Tuning a nanobody against a bacterial DUF5615 protein

The starting design is a nanobody that sits against a bacterial DUF5615 domain-containing protein, holding it mainly with two loops, CDR2 and CDR3. All structures and binding effects here are predictions from computer-generated interfaces, and none is measured.

Target sequence: MKLLADENIDKPIVARLRVDGHIVFYVAEIGPGLPDNKVIELSNKEEALLLTADKDFGELVFRQSLIMQGVILIRLAGLPSGYKAELVSKVIKEHI

Starting nanobody: QVQLQESGGGLVQAGGSLKLSCTASGLVESIGVMGWFRQIARKKREFVASIQRILGKTNYLDSVKGRFIISRDDAKNTLYLQMNSLKPEDTAVYYCAASQGNKLSDDDQEYYYWGQGTQVTVSS

Backbone model:
């Protein structure tokens, strides 16, 4: 599946999703500091599901249906990065 | 799996021009960045240029900037390197490379897929 990972998503999560066979557009690699309106534009242009850890941005996108493919909000503070990557991988598989 | 195939190498006189092509096949949708590297015998591969698919950003080795132009044709899944004002020191094997990532990188460790190379020879 195609995913757009917001800048606040940990690199190990992105790496795991790529290993799983997903196409991941990663804002930290594309260009750090992209404004939210550009992130929304790219997610729709690429027909990608938004993956973000920013609660306010994630809720705005969801409530206003700003991204056709939808949004996943990740709130996994305090877990080791490997465990975060495994959990996100599982959730993405189940969403399909 | 992505396969890369270079073409367009050859012998050219100093001051001349040459256009390299690299056609991608397989899982081409997974490619985020493509680039060109070159290798002179018994030396490390040297970065030449790269291009990012999503925003079209480019990066160049300083010594080729203004002489070489990297571009893509997404419909043909083909990467190009237009090489102008060629010098004998541009003589090398030129490799096409690709990555799933979106980082516009000059580090060959960031590129997972590689072509087999095409020889460019610039005579004085």
């Amino acid at each position: 599946m195609k995913l757009l990972a917001d800048e606040n998503i940990d690199k190990p999560i992105v790496a795991r999703l790529r290993v799983d066979g997903h196409i991941v557009f990663y804002v930290a690699e594309i260009g750090p500091g992209l404004p939210d309106n550009k992130v929304i534009e790219l997610s729709n242009k690429e027909e990608a599901l938004l993956l973000t850890a920013d609660k306010d941005f994630g809720e705005l996108v969801f409530r206003q249906s700003l991204i056709m493919q939808g949004v996943i909000l990740i709130r996994l503070a305090g877990l080791p990065s490997g465990y975060k990557a495994e959990l996100v991988s599982k959730v993405i598989k189940e969403h399909i | 799996q992505v396969q890369l195939q270079e073409s367009g190498g050859g012998l050219v006189q100093a001051g001349g021009s040459l256009k390299l092509s690299c056609t991608a096949s397989g899982l081409v949708e997974s490619i985020g960045v493509m680039g060109w590297f070159r290798q002179i015998a018994r030396k490390k591969r040297e970065f030449v240029a790269s291009i990012q698919r999503i925003l079209g950003k480019t990066n160049y080795l300083d010594s080729v900037k203004g002489r070489f132009i990297i571009s893509r044709d997404d419909a043909k899944n083909t990467l190009y390197l237009q090489m102008n004002s060629l010098k004998p020191e541009d003589t090398a094997v030129y490799y096409c490379a690709a990555s799933q990532g979106n980082k516009l990188s000059d580090d060959d460790q960031e590129y997972y897929y590689w072509g087999q190379g095409t020889q460019v020879t610039v005579s004085s």

Residues are numbered sequentially along each chain, with no antibody scheme. In CDR2, Ile54 lies against the target's Phe25, Ile30 and Leu42, and Leu55 also leans on Ile30, while Gln52 and Lys57 hydrogen bond to the Ile30 backbone. In CDR3, Asn102 bonds to the target's Tyr26 and Glu29, and Lys103 rests against that glutamate. Every replacement is made on the binder, starting from the running best.

The first variant pairs Leu55Tyr with Gln100Val. Leu55 touches the target's Ile30, and Gln100 grazes its Arg18. The prediction is a steep decline from the running best. No reliable pose emerges, so the contacts cannot say which replacement is responsible.

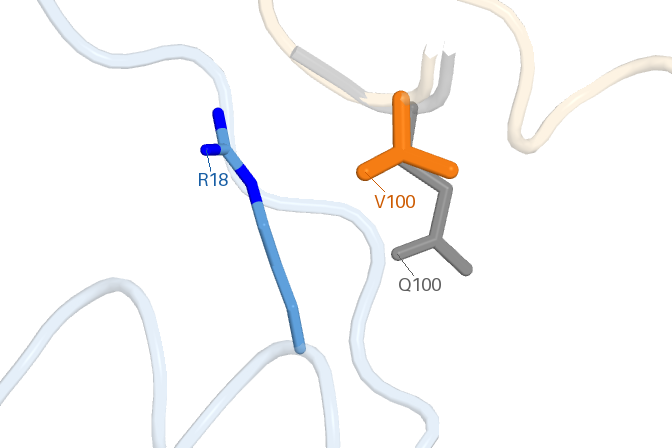
Gln100Val is laid onto the earlier pose near target Arg18, with the old side chain gray, the new one orange and the target blue. Each close-up shows one of several predicted models, with close polar atoms joined by dashes; the text counts only contacts that most of the models share.

Next come Glu29Leu and Asn102Gly. The binder's own Glu29, in CDR1, brushes target Ile23, while Asn102 bonds to the backbone of target Tyr26 and lies against target Glu29 and Ile30. The pair badly hurts predicted binding. The model cannot place it confidently. Glycine has no side chain to make those contacts, a plausible cause, though the two replacements are not separated.

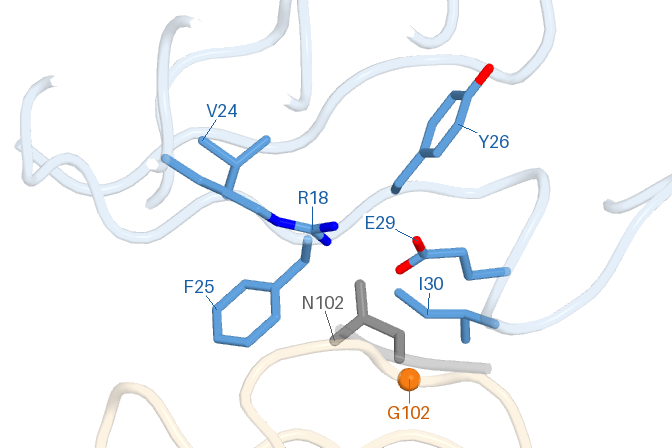
Asn102Gly is shown with target Tyr26, Glu29 and Ile30.

Ile54Val and Leu104Ala both trim side chains, one on the target's Phe25, Ile30 and Leu42, the other just reaching its Glu29. Predicted affinity about matches the running best, which stays. Val54 keeps the same hydrophobic partners, and Ala104 has no lasting contact. Neither the extra carbon at 54 nor the leucine at 104 seems essential.

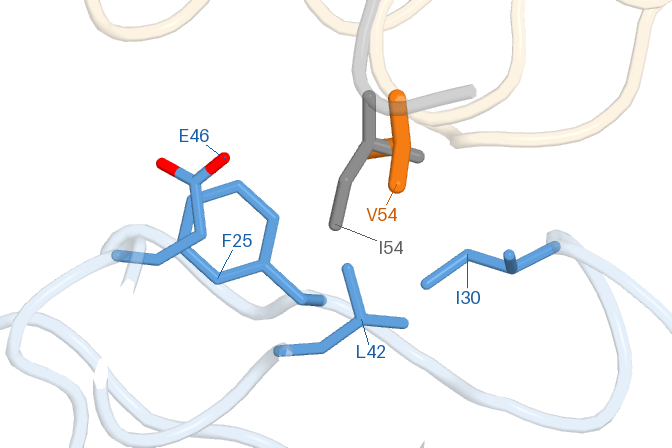
Ile54Val is shown with target Phe25, Ile30 and Leu42.

Gln100His and Asn102Trp put rings into CDR3, replacing the light touch on target Arg18 and the bond to the Tyr26 backbone. The short version: likely much worse binding. There is no trustworthy pose. Tryptophan may be too bulky for a snug polar site, but the histidine could contribute.

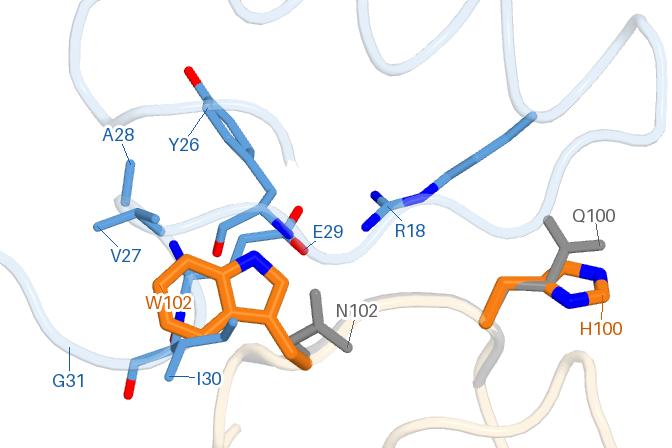
Asn102Trp and Gln100His are laid onto the earlier pose near target Arg18, Tyr26 and Glu29.

Ile54Leu reshapes the side chain on the target's hydrophobic patch, and Lys103Glu reverses the charge beside its Glu29. The model sees no real departure from the running best, so neither is kept. Leu54 holds Phe25 and Ile30 but trades Leu42 for Glu46, and the binder's Ser30 and Gln52 gain packing against target Ile23 and Ile30, respectively. Glu103 still rests on Glu29, suggesting that this contact does not depend on opposite charges.

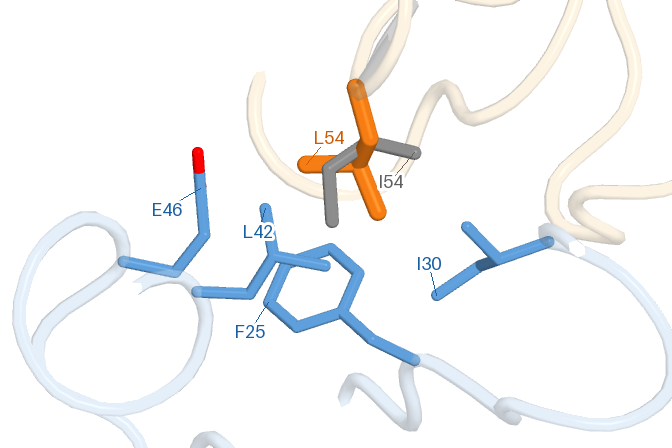
Ile54Leu is shown with target Phe25, Ile30, Leu42 and Glu46.

Ile54Asn and Asn102Val make the residue on target Phe25 and Leu42 polar, and the one bonded to Tyr26 nonpolar. Together they sharply reduce predicted binding. The complex has no dependable pose. Either could be costly, since an amide suits a greasy surface poorly and a valine side chain cannot hydrogen bond.

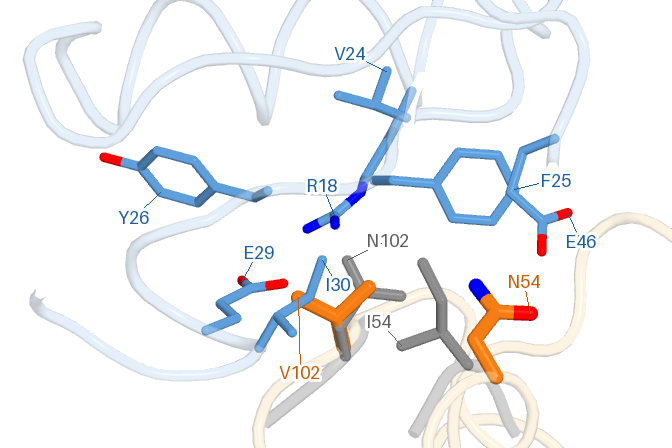
Asn102Val and Ile54Asn are laid onto the earlier pose near target Phe25, Tyr26 and Ile30.

Ile54Leu returns on the Phe25 patch, now with Leu104Tyr at the fringe of target Glu29. Predicted affinity decreases relative to the running best. The placement is uncertain. Leu54 is tolerated in the earlier pairing, so suspicion falls on the large tyrosine, or on the combination.

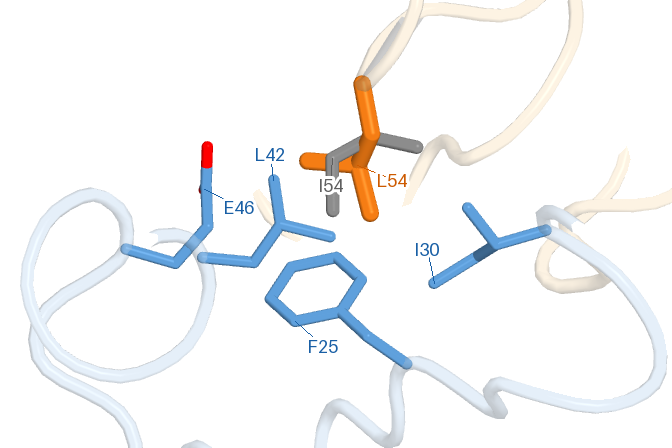
Ile54Leu is shown with target Phe25, Ile30, Leu42 and Glu46.

Asn102Gln, on its own, lengthens the amide side chain that bonds to the target's Tyr26 backbone by one carbon. This likely means better binding, and it becomes the running best. Gln102 retains the contacts with Tyr26, Glu29 and Ile30, adds a hydrogen bond to the Val24 backbone and packs against Phe25. An amide can both donate and accept hydrogen bonds, and the extra reach appears to match it better to the backbone of this target strand.

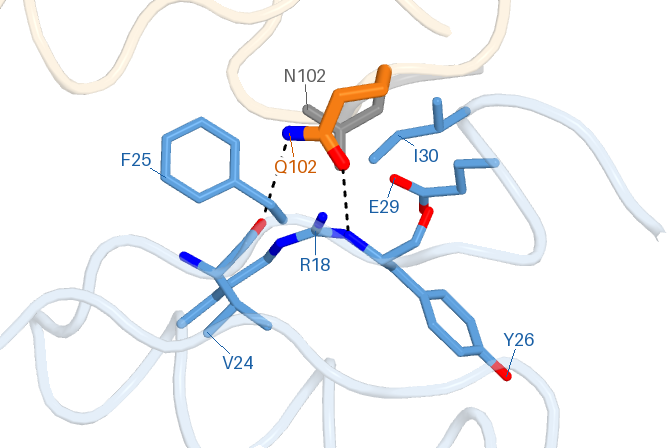
Asn102Gln is shown with target Val24, Phe25, Tyr26, Glu29 and Ile30.

Leu55Lys, also alone, puts a charge where leucine leans on target Ile30. The forecast is a large drop from the running best. No convincing pose remains. The likely reason is that this spot favors a compact hydrocarbon side chain, which can cover Ile30 without drawing a polar group away from water.

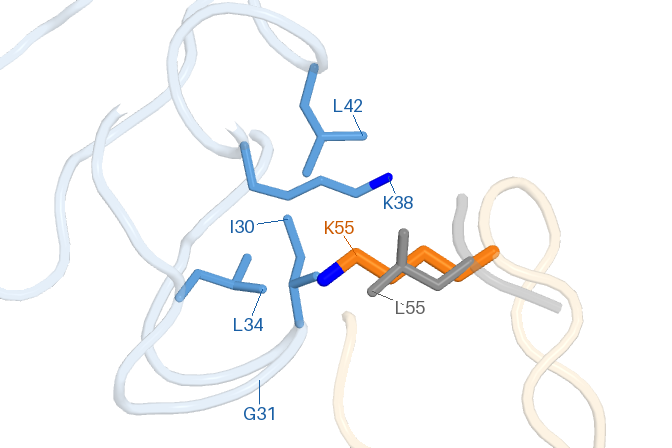
Leu55Lys is laid onto the earlier pose near target Ile30, Leu34, Lys38 and Leu42.

Gln100Glu and Gln102Leu replace the glutamine now resting on target Arg18 and the one bonded to Val24 and Tyr26. In the model, this severely hurts binding. The nanobody finds no settled position. Leucine is close to glutamine in size but cannot make its side-chain bonds, which may be the trouble, though Glu100 shares the suspicion.

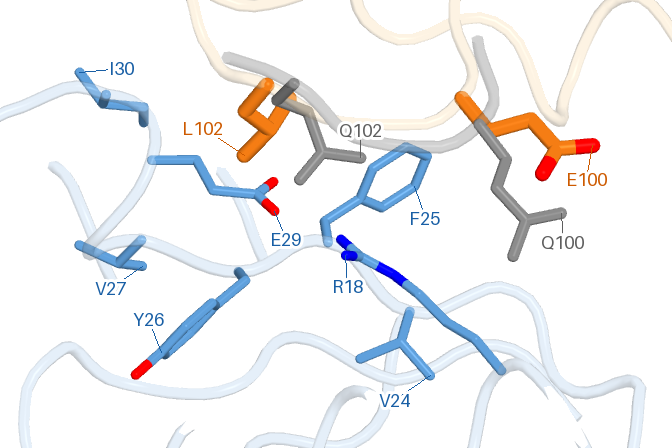
Gln102Leu and Gln100Glu are shown with target Arg18, Val24 and Tyr26.

Gly101Gln adds a side chain where the loop skims target Arg18 and Glu29, and Lys103Glu again reverses the charge against Glu29. Predicted affinity increases, and both enter the running best. Local contacts hardly change, but CDR1 engages: the binder's Leu27 and Ser30 meet target Ile23, and its Glu29 forms a salt bridge with target Lys2. A small shift in seating may explain the gain, which cannot be assigned to either replacement.

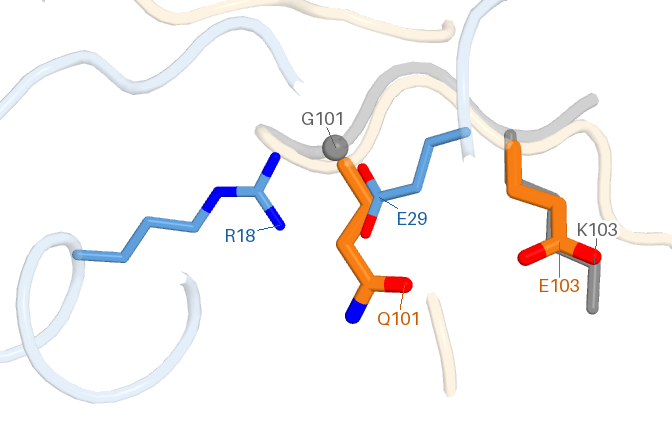
Gly101Gln and Lys103Glu are shown with target Arg18 and Glu29.

Ser30Asn enlarges a CDR1 residue that touches target Ile23. The likely result is no change in binding, and serine stays. Asn30 makes the same contact, so this edge appears to accept either small polar residue.

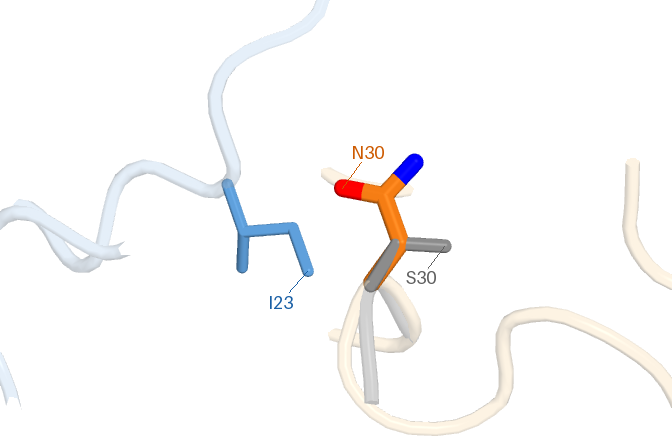
Ser30Asn is shown with target Ile23.

Ile54Trp and Gln102Tyr bring aromatics to the Phe25 patch and to the site where glutamine bonds to target Val24, Tyr26 and now Arg18. Computed affinity falls far below the running best. No credible pose is found. The rings may crowd the interface, and tyrosine also gives up the amide.

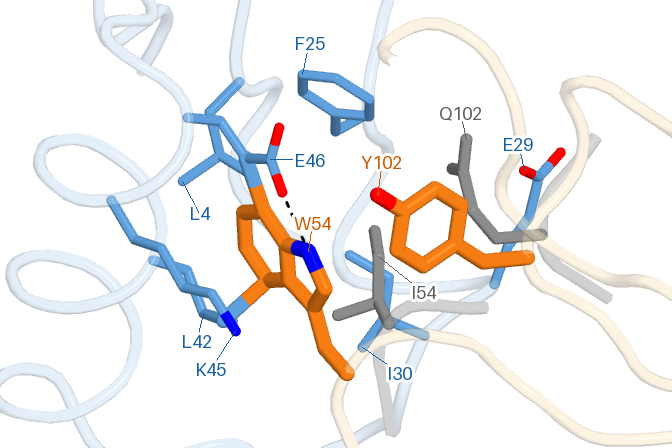
Gln102Tyr and Ile54Trp are shown with target Phe25, Glu29, Ile30 and Leu42.

Ile54Val, on target Phe25, Ile30 and Leu42, is next combined with Gln100Ile, against Arg18. The pair neither helps nor hurts predicted binding appreciably and is not kept. Both residues hold their partners. Position 100 apparently needs no polar side chain, perhaps because arginine's long stem offers a packing surface. That also makes Leu55Tyr the likelier problem in the first variant.

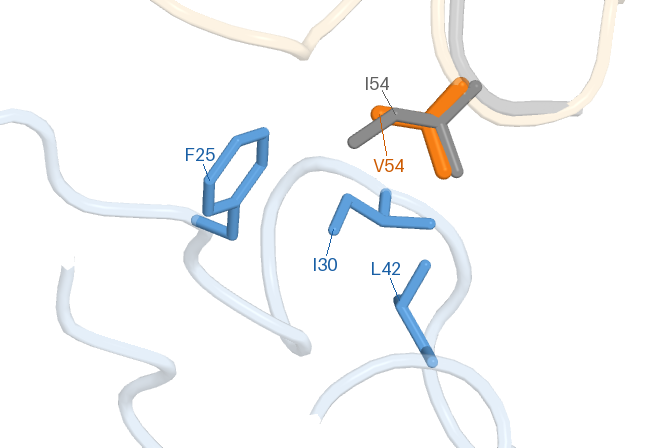
Ile54Val is shown with target Phe25, Ile30 and Leu42.

Leu27Ser and Leu55Gln make polar residues of the leucines on target Ile23 and Ile30. Modelled affinity decreases relative to the running best. Ser27 loses steady contact, while Gln55 still reaches Ile30. Reduced hydrophobic cover at either site could account for the decline.

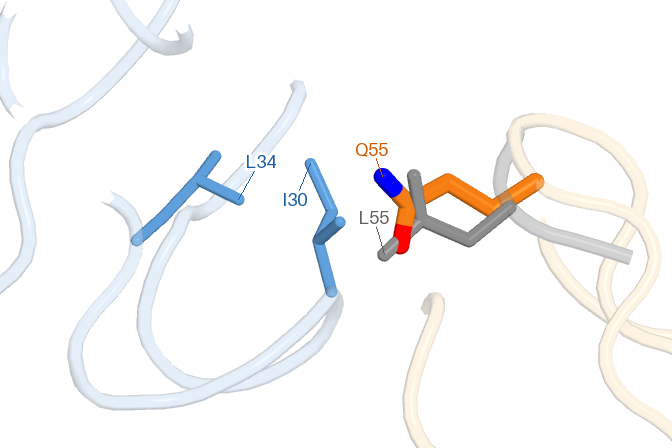
Leu55Gln is shown with target Ile30 and Leu34.

Ser30Arg and Glu103Tyr enlarge the residues lying against target Ile23 and Glu29, respectively. In short, binding is likely worse. Tyr103 keeps its contact, but Arg30 only skims Gly21 and Ile23, and the binder's Leu27 comes off Ile23. The added bulk may nudge CDR1 away.

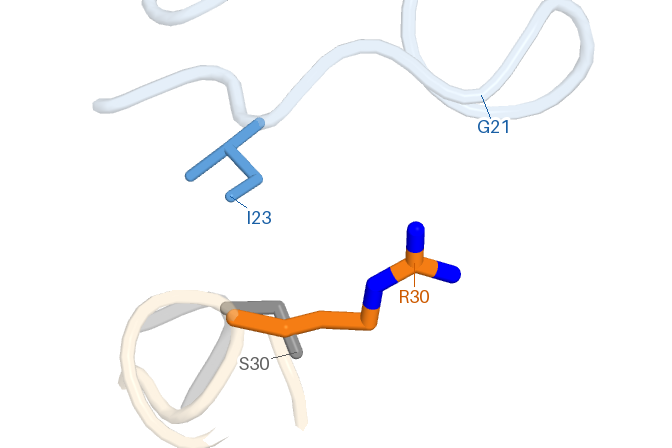
Ser30Arg is shown with target Gly21 and Ile23.

Arg53Val removes a CDR2 arginine that, in the running best, forms a salt bridge with target Glu46. With it, Gln101Ser shortens a residue that grazes Arg18 and Glu29. The prediction is an improvement, and both are carried forward. Ser101 hydrogen bonds to target Glu29, while Val53 has no steady partner and the binder's Leu27 and Ser30 leave Ile23. A short hydroxyl close to a carboxylate may outweigh those losses, although neither replacement is tested alone.

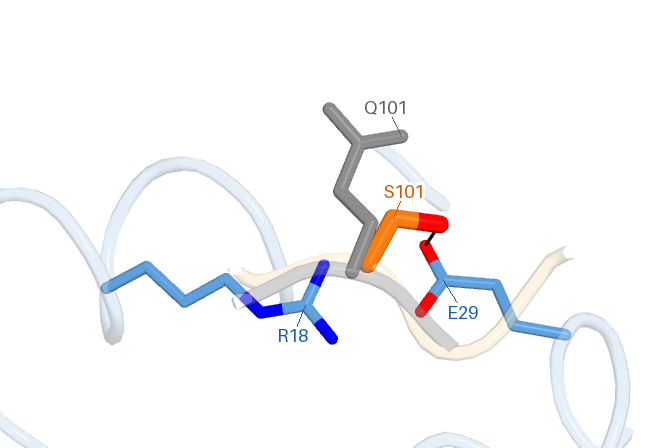
Gln101Ser is shown with target Arg18 and Glu29.

Gln52Arg alters a residue bonded to the target's Ile30 backbone, and Glu103Asp shortens the one against its Glu29. The pair greatly weakens predicted binding. Arg52 bonds to the backbone of both target residues and packs on Ile30, and Asp103 holds its contact, but the binder's Leu55 and Lys57 both lose Ile30. Arginine may win its own contacts by displacing its neighbors.

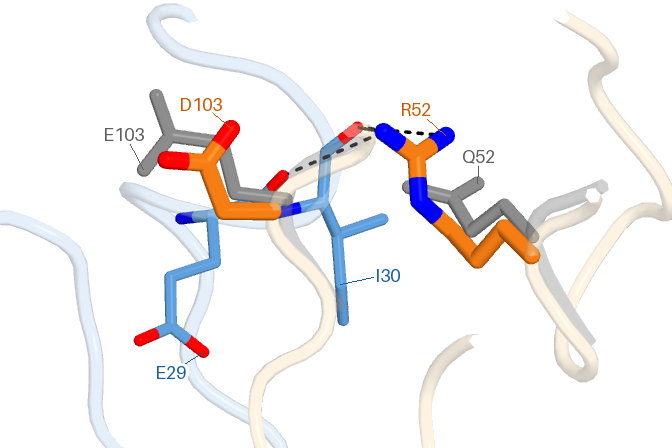
Gln52Arg and Glu103Asp are shown with target Glu29 and Ile30.

The overall best is the variant that adds Arg53Val and Gln101Ser. Relative to the start it carries Arg53Val, Gly101Ser, Asn102Gln and Lys103Glu. It is predicted to bind far better, with moderate confidence in the interface.

Final nanobody: QVQLQESGGGLVQAGGSLKLSCTASGLVESIGVMGWFRQIARKKREFVASIQVILGKTNYLDSVKGRFIISRDDAKNTLYLQMNSLKPEDTAVYYCAASQSQELSDDDQEYYYWGQGTQVTVSS

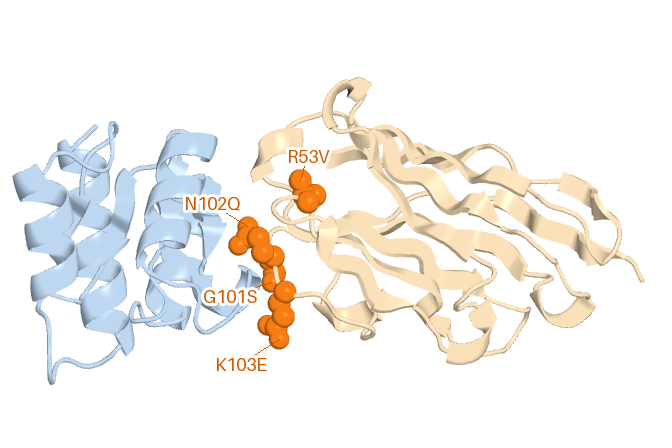
The whole final complex is shown with the target pale blue, the binder pale orange and the side chains that differ from the start as orange spheres.

On this target, the predictions favor hydrophobic cover over Phe25, Ile30 and Leu42, alongside hydrogen bonds to exposed backbone. The clearest preference is glutamine at binder position 102, reaching target Arg18, Val24 and Tyr26. In CDR2, they favor a medium aliphatic residue at 54 and leucine at 55, with Gln52 and Lys57 left to hold the Ile30 backbone. Ser101 and Glu103 fit beside target Glu29, and the binder's Glu29 pairs with target Lys2. There is some latitude at binder position 100, which accepts isoleucine, and at 104, which accepts alanine, while the contacts with target Ile23 and the salt bridge to Glu46 appear dispensable.

The predictions argue most directly against lysine at 55. With less certainty, because the replacements come in pairs, they also disfavor other polar or aromatic residues there, asparagine or tryptophan at 54, arginine at 52, bulky residues at the edges, and any loss of the amide at 102.